# Mutations at a nanobody interface with a glutaredoxin domain-containing protein

The target is a bacterial glutaredoxin domain-containing protein.

Target sequence: MMKRVVLYTMNRCPHCETAKKYLAQQGIKYRLCNTSTPAGRKEFNLTGYRGVPVLKIGDQFLNGFTIKGFQQLYHQK

Starting nanobody: QLQLVESGGGLVQAGGSMRLSCAASRNIGGYIMGWHRQAPGKQRELVAKIRGTSADYADSVKGRFTISRDNTKNTVYLQMNSLKVEDTAVYYCAALDPSTNIMYWGQGTQVTVSS

Folding the sequences together gives this model.
Amino acid sequence: MMKRVVLYTMNRCPHCETAKKYLAQQGIKYRLCNTSTPAGRKEFNLTGYRGVPVLKIGDQFLNGFTIKGFQQLYHQK
Amino acid sequence: QLQLVESGGGLVQAGGSMRLSCAASRNIGGYIMGWHRQAPGKQRELVAKIRGTSADYADSVKGRFTISRDNTKNTVYLQMNSLKVEDTAVYYCAALDPSTNIMYWGQGTQVTVSS
């Protein structure tokens, strides 16, 4: 069961790079939404979150990247 | 999986008071609990949050709103006094698990303040 993953990032964001590296290492496909672009900012504003990184995993959210939180949401039923 | 259900919203005259409740499906002692609100056409904003006994508020509600929690009832409250028309919004309960950064949301309750 593969969940859709959206990673919200901005330019020059070390914590966002940590999330990208982890997802790549795990072979997890995701859509990148760069909030430093007008389209990305508009999409991110609809989520109600203020800071990046944020991950949308299925219908649920991580407000800041953690491996434990990602694994819990990605692998739950 | 934490479920949150808000209640207590409705219609109130400006200057009035209202208390919102947020019932959680399990123990909330380890969570950072909060209230957010979203007025039509505006972004959702943090109103108040509570971590343990420490509460923080948006400047727009300081002195008028009070967040509290009752861990024995797994319930968080928002006491809203001196309500203004500008406080009209859907109010959402939120929980952040600080060990994972997983964020949980309720479905919201409407608060309408009439002049």
């Amino acid at each position: 069961m593969m969940k859709r993953v959206v990673l919200y990032t901005m330019n020059r964001c070390p914590h966002c790079e940590t999330a990208k590296k982890y997802l790549a290492q795990q072979g997890i496909k995701y859509r990148l939404c760069n909030t430093s672009t007008p389209a990305g900012r508009k999409e991110f504003n609809l989520t109600g979150y203020r800071g990046v990184p944020v991950l949308k995993i299925g219908d649920q959210f991580l407000n800041g990247f953690t491996i434990k939180g990602f694994q819990q949401l990605y692998h739950q039923k | 999986q934490l479920q949150l259900v808000e209640s207590g919203g409705g219609l109130v005259q400006a200057g009035g008071s209202m208390r919102l409740s947020c019932a959680a499906s399990r123990n909330i002692g380890g969570y950072i609990m909060g209230w957010h609100r979203q007025a039509p056409g505006k972004q959702r904003e943090l109103v108040a949050k509570i971590r343990g006994t420490s509460a923080d508020y948006a400047d727009s509600v300081k002195g008028r709103f009070t967040i509290s929690r009752d861990n024995t009832k797994n319930t968080v409250y928002l006491q809203m006094n001196s309500l203004k028309v500008e406080d009209t919004a859907v109010y959402y309960c939120a929980a952040l698990d600080p060990s994972t950064n997983i964020m949980y949301w309720g479905q919201g309750t409407q608060v309408t303040v009439s002049s």

All structures, and all judgments of how a mutation affects binding, are computed rather than measured.

## CDR3 against the target's helix and loop

Round 1 makes T100K in the nanobody's CDR3 (numbered sequentially along the chain) and scores far below its parent, the starting design. T100 forms a backbone hydrogen bond to target T66 and rests against target helix residues K68 and G69. With lysine, the complex cannot be modelled reliably, perhaps because a long, positive side chain sits poorly beside target K68.

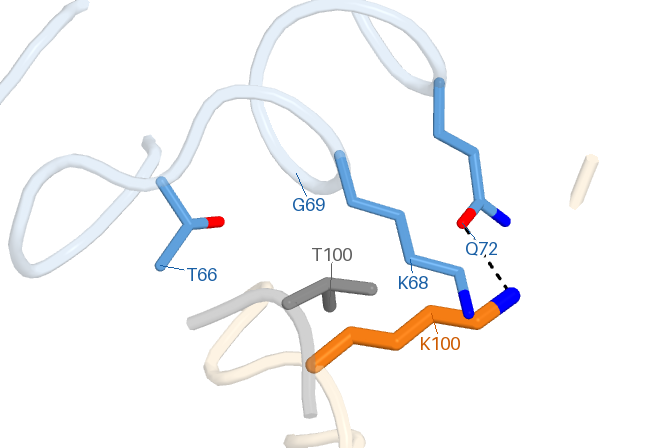
T100K near target T66, K68 and G69, with the old side chain gray, the new one orange and target residues blue. Dashes in these pictures mark polar contacts in a single prediction; the discussion ignores those that don't recur across predictions.

Round 2 combines S99R, I102Y and Y104K, for a large predicted loss. Binder I102 nestles against target L62, G69, Q72 and L73, whereas S99 only grazes target K68, and Y104 target Q60 and Q72. The variant has no dependable placement; either bulk at 102 or added positive charge could be responsible.

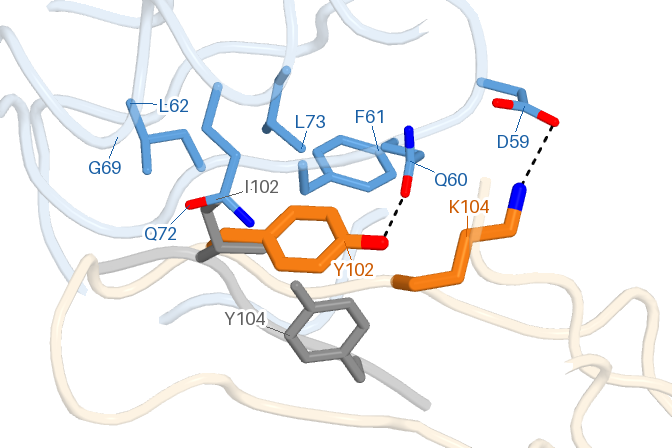
I102Y and Y104K with target Q60, L62, Q72 and L73.

In round 3, S99P with I102V is expected to hurt considerably. Valine shortens the side chain that reaches the target's leucines, and proline restricts the CDR3 backbone. The resulting binding mode is uncertain, and the effects cannot be separated.

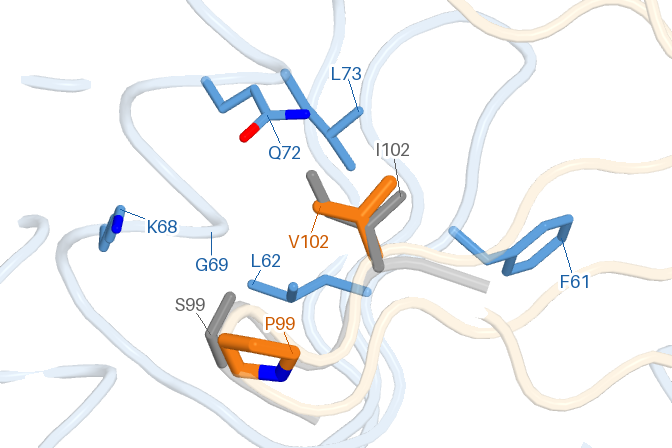
I102V and S99P with target L62, K68 and L73.

Round 4 introduces S99T, T100D and N101D, and the modelled interface deteriorates sharply. Binder N101 pairs its backbone with that of target N63, hydrogen-bonds to the backbone of target G64 and lies against target T66. No convincing arrangement emerges for the variant, possibly because adjacent aspartates are costly to shield from water.

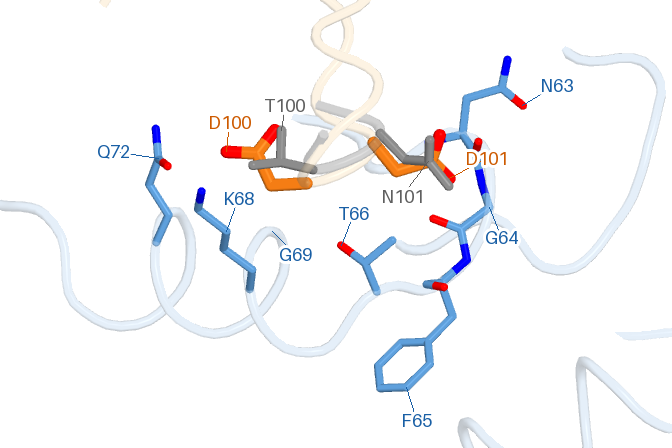
N101D and T100D laid onto the parent's pose, near target N63, G64, T66 and K68.

Round 5, L96F with I102E, is predicted to destabilize the complex greatly. Binder L96 only brushes target N63, while glutamate at 102 would bring a charge to target L62 and L73. That mismatch is the likelier cause, although the variant's contacts are unresolved.

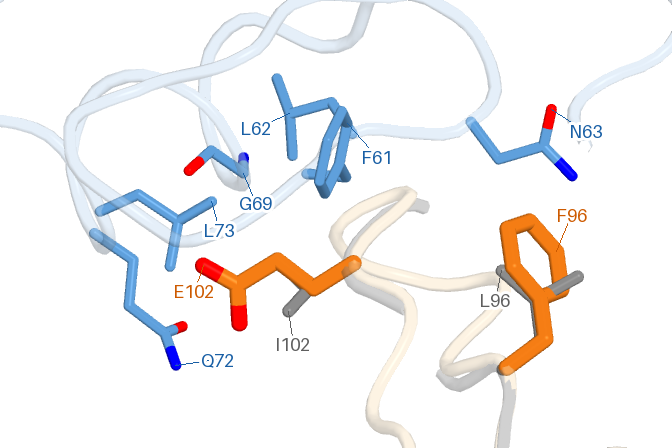
I102E and L96F laid onto the parent's pose, near target L62, N63 and L73.

With S99N, N101S and Y104F, round 6 scores below the parent. Serine offers less surface than asparagine to the target loop at G64 and T66, and the other mutations alter marginal contacts. Without a reliable structure, the loss cannot be assigned to any one of them.

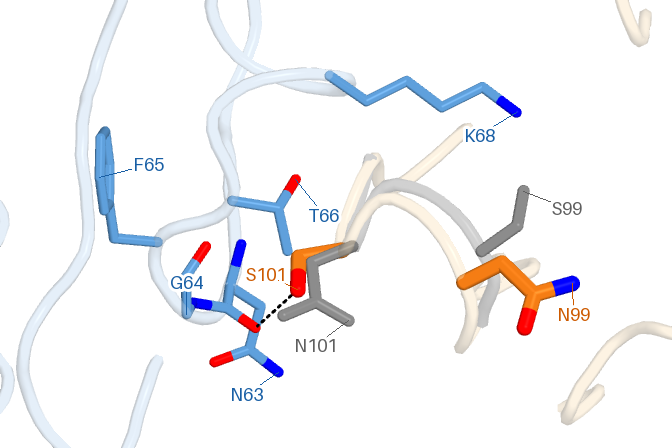
N101S and S99N with target N63, G64, T66 and K68.

Round 7 tests I102S alone and gives a large predicted loss. The nanobody no longer takes a well-defined position, which suggests that a small polar residue cannot replace isoleucine's hydrophobic packing against target L62 and L73.

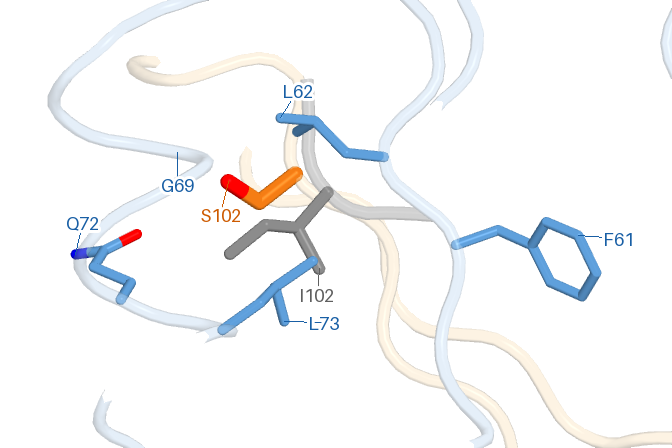
I102S with target L62, G69, Q72 and L73.

Round 8 tests N101R alone and gives a predicted gain. Arginine keeps the backbone pairing with target N63 and the packing on target N63, G64 and T66, but trades the hydrogen bond to the G64 backbone for one to the N63 backbone. Binder M103 also comes to rest on target N63. Arginine's reach may allow a better fit along this segment, and the variant becomes the parent.

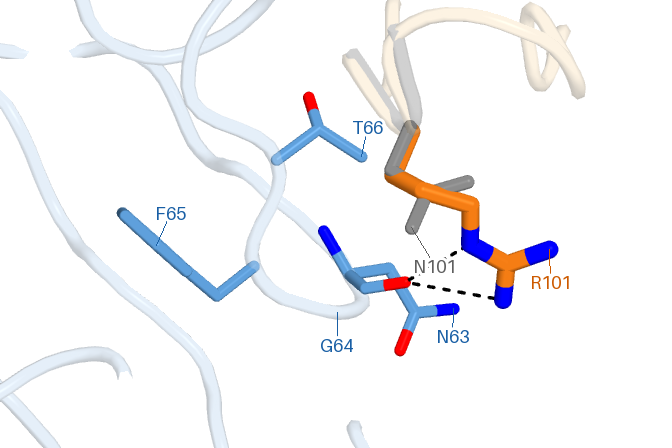
N101R with target N63, G64 and T66.

In round 9, S99T, T100Y and R101I together score far below the parent. Isoleucine lacks arginine's hydrogen-bonding side chain, and tyrosine may crowd the target helix at G69. Both explanations are tentative because the variant's placement is uncertain.

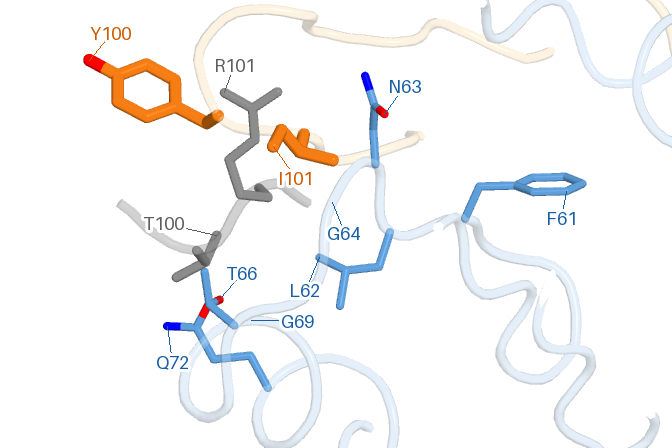
R101I and T100Y with target N63, G64, T66 and G69.

Round 10 pairs G29A with S99D, and the modelled interface improves. In this parent S99 merely skims target T66, whereas D99 forms a salt bridge with target K68. Binder position 29, in CDR1, makes no lasting contact before or after, so the charge pair is the probable, though not isolated, cause. Both mutations are carried forward.

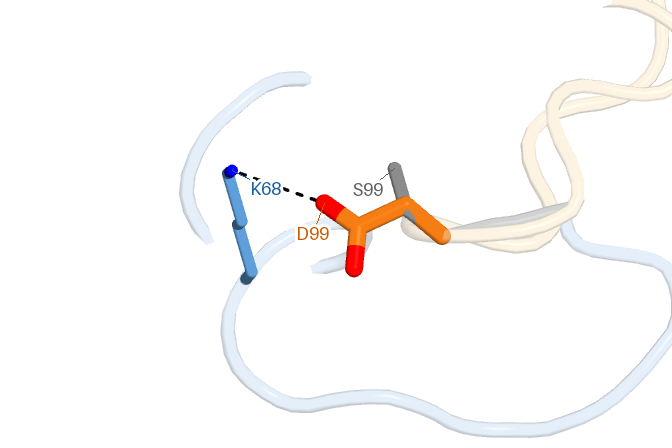
S99D with target K68.

## The target's strand, Y49 and their surroundings

Round 11 brings Y31D, A55T and M103Q, which together are expected to help. Like methionine, Q103 lies against target Y49 and pairs its backbone with target F61, but it replaces packing on target N63 with a hydrogen bond, a natural match between amides. Framework R44 gains a hydrogen bond to the backbone of target T47. Binder positions 31 (CDR1) and 55 (CDR2) have no steady contact in either form, though indirect effects remain possible. All three mutations enter the parent.

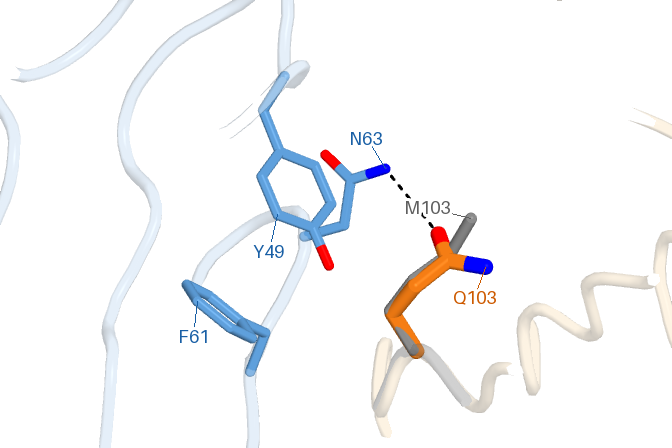
M103Q with target Y49, F61 and N63.

Round 12 applies T100N and R101K, and the modelled interface deteriorates greatly. Polarity and charge are conserved, yet no clear binding mode survives. Threonine's branched shape beside the target helix, or arginine's hydrogen-bonding geometry at target N63, may matter more than those general properties.

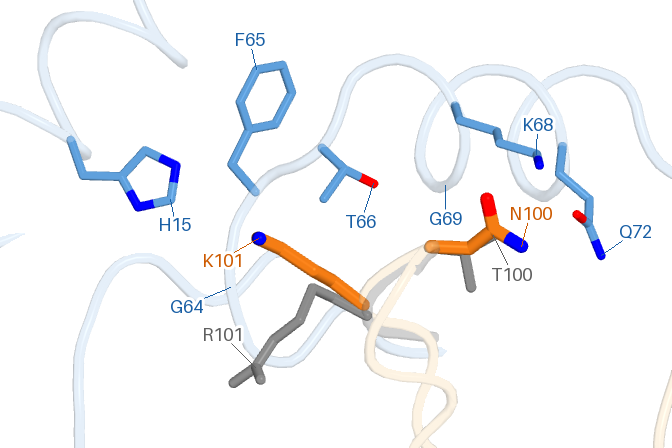
R101K and T100N laid onto the parent's pose, near target G64, T66, K68 and G69.

In round 13, Y104Q produces a predicted loss. A glancing contact with target Q72 gives way to one with target Q60. Binder Q43 gains a hydrogen bond to target N45 and binder Q103 packs against target N63, but binder R44 loses its bond to target T47. These mixed changes do not clearly explain the outcome.

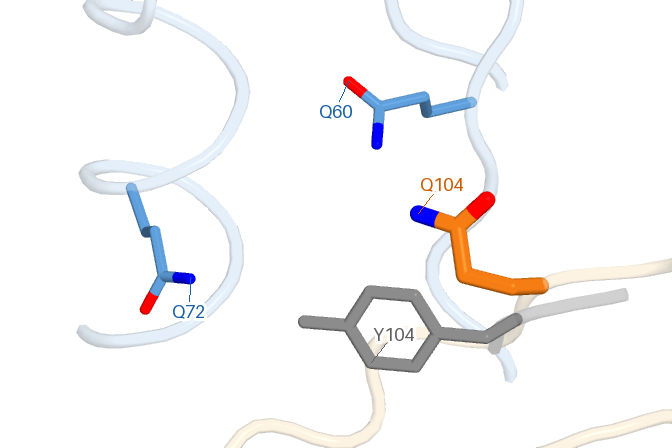
Y104Q with target Q60 and Q72.

Round 14 combines D99S, R101W and Q103F and is predicted to destabilize the complex severely. It removes the side chains that bridge to target K68 and hydrogen-bond to target N63. The new aromatic rings may also be too bulky, but their positions cannot be established.

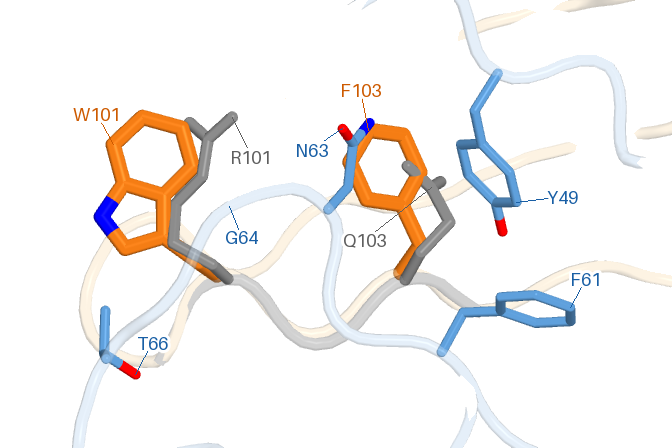
R101W and Q103F laid onto the parent's pose, near target Y49, F61, N63 and T66.

R101L with Q103T, in round 15, scores far below the parent. Leucine's side chain cannot hydrogen-bond, and threonine may be too short to reach target N63. Lost polar contacts are a plausible cause, though there is no trustworthy structure to check.

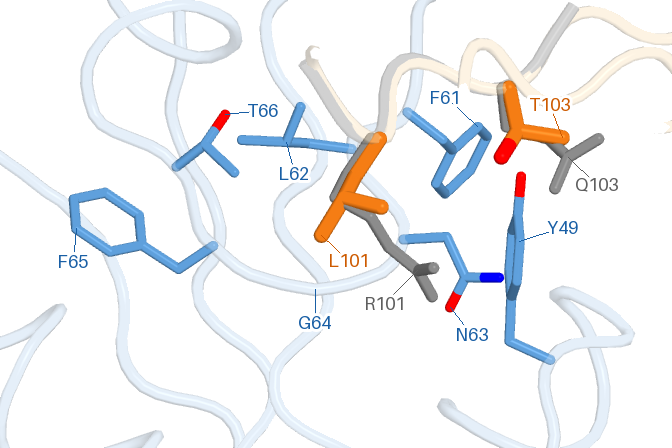
R101L and Q103T with target Y49, F61, N63 and T66.

Round 16 makes Y104P, for a large predicted loss. The light touch on target Q72 disappears, binder Q103 stops packing against target Y49, and binder R44 loses its bond to target T47. Since glutamine also costs that bond, Y104 may help orient the nanobody, with proline additionally distorting the neighbouring backbone.

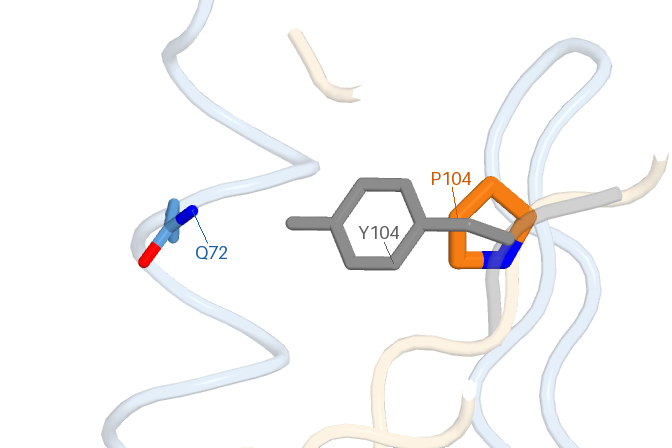
Y104P with target Q72.

## Across the CDR3 contact surface

Round 17 introduces T100I, R101Q and I102Y, which are expected to hurt substantially. They replace the consecutive side chains that meet target G69, N63 and L73, and leave the binding geometry undefined. I102Y also features in the round 2 loss, but neither round isolates it.

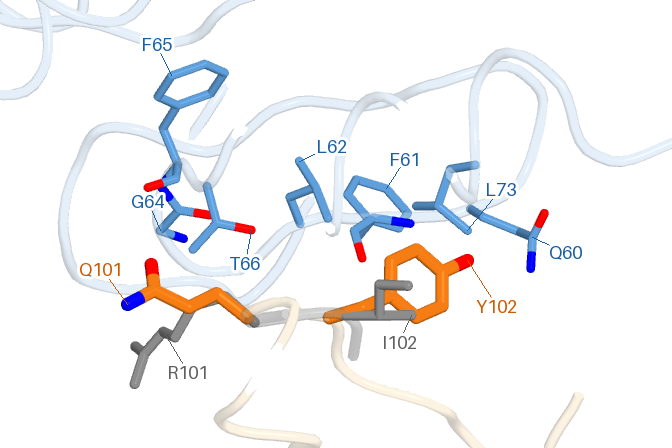
I102Y and R101Q laid onto the parent's pose, near target L62, G64, T66 and L73.

With T100N and Q103F in round 18, the modelled interface deteriorates markedly. Phenylalanine could in principle stack on target Y49, but it forfeits the hydrogen bond to target N63, and no credible complex results. T100N, shared with round 12, could also account for the loss.

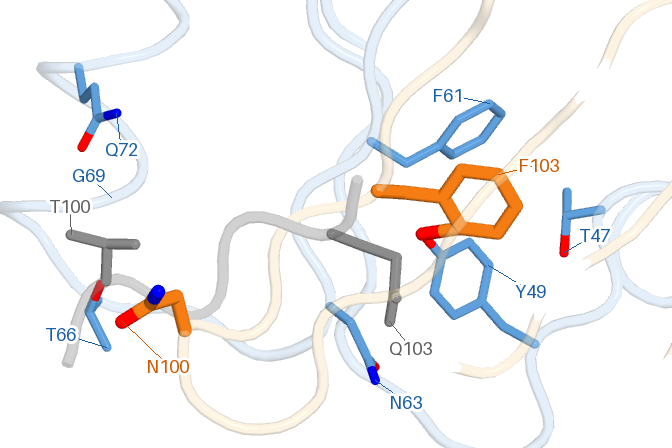
Q103F and T100N with target Y49, N63, T66 and G69.

Round 19 pairs L96T with D99P and scores far below the parent. Binder L96 has only a faint contact with target N63, whereas proline at 99 removes the salt bridge to target K68 and constrains the loop. D99P is thus the stronger suspect, although the variant cannot be placed with confidence.

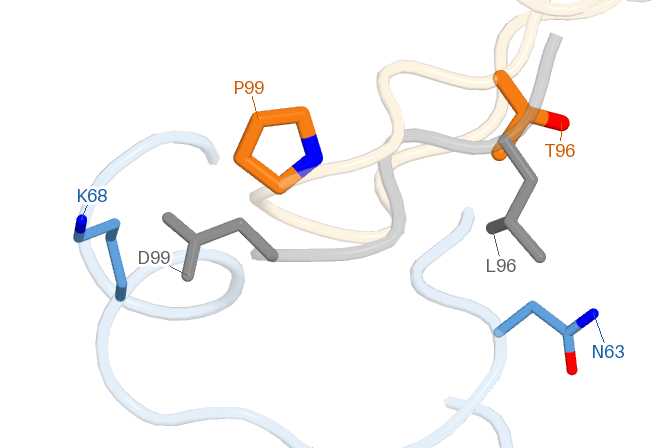
D99P and L96T with target N63 and K68.

## The whole interface

The best design is the round 11 variant, carrying G29A, Y31D, A55T, S99D, N101R and M103Q. It scores far above the starting nanobody, and its interface is predicted with confidence.

Final nanobody: QLQLVESGGGLVQAGGSMRLSCAASRNIAGDIMGWHRQAPGKQRELVAKIRGTSTDYADSVKGRFTISRDNTKNTVYLQMNSLKVEDTAVYYCAALDPDTRIQYWGQGTQVTVSS

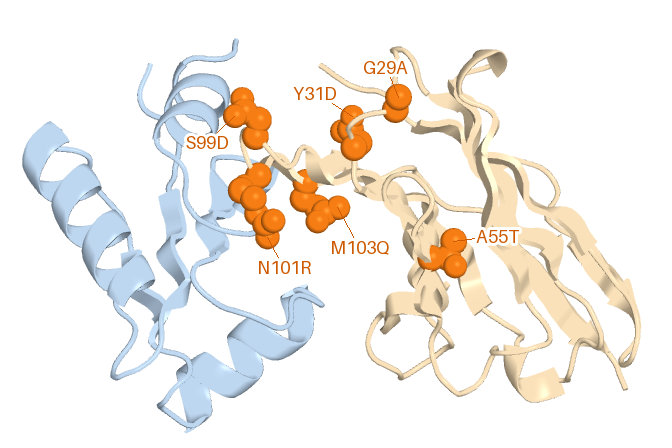
The final complex, with the target pale blue, the binder pale orange and side chains that differ from the start as orange spheres.

The predictions favor a CDR3 whose backbone pairs with the target strand at F61 and N63, with binder positions 99 to 103 carrying the interface. They favor an acidic residue at 99 opposite target K68, compact threonine at 100 against the helix, and hydrophobic isoleucine at 102 against target L62 and L73. Arginine at 101 and glutamine at 103 supply long side chains that hydrogen-bond to target N63. The framework adds support, with W105 on target Y49, and Q43 and R44 bonding to the target backbone at N45 and T47.

Single mutations argue for arginine over asparagine at 101, and against lysine at 100, serine at 102, and glutamine or proline at 104, where tyrosine is preferred despite its scant contact. The remaining preferences rest on combined mutations and are less certain. On that evidence, the predictions also disfavor proline at 99, a charge at 102, and aromatic side chains from 100 to 103.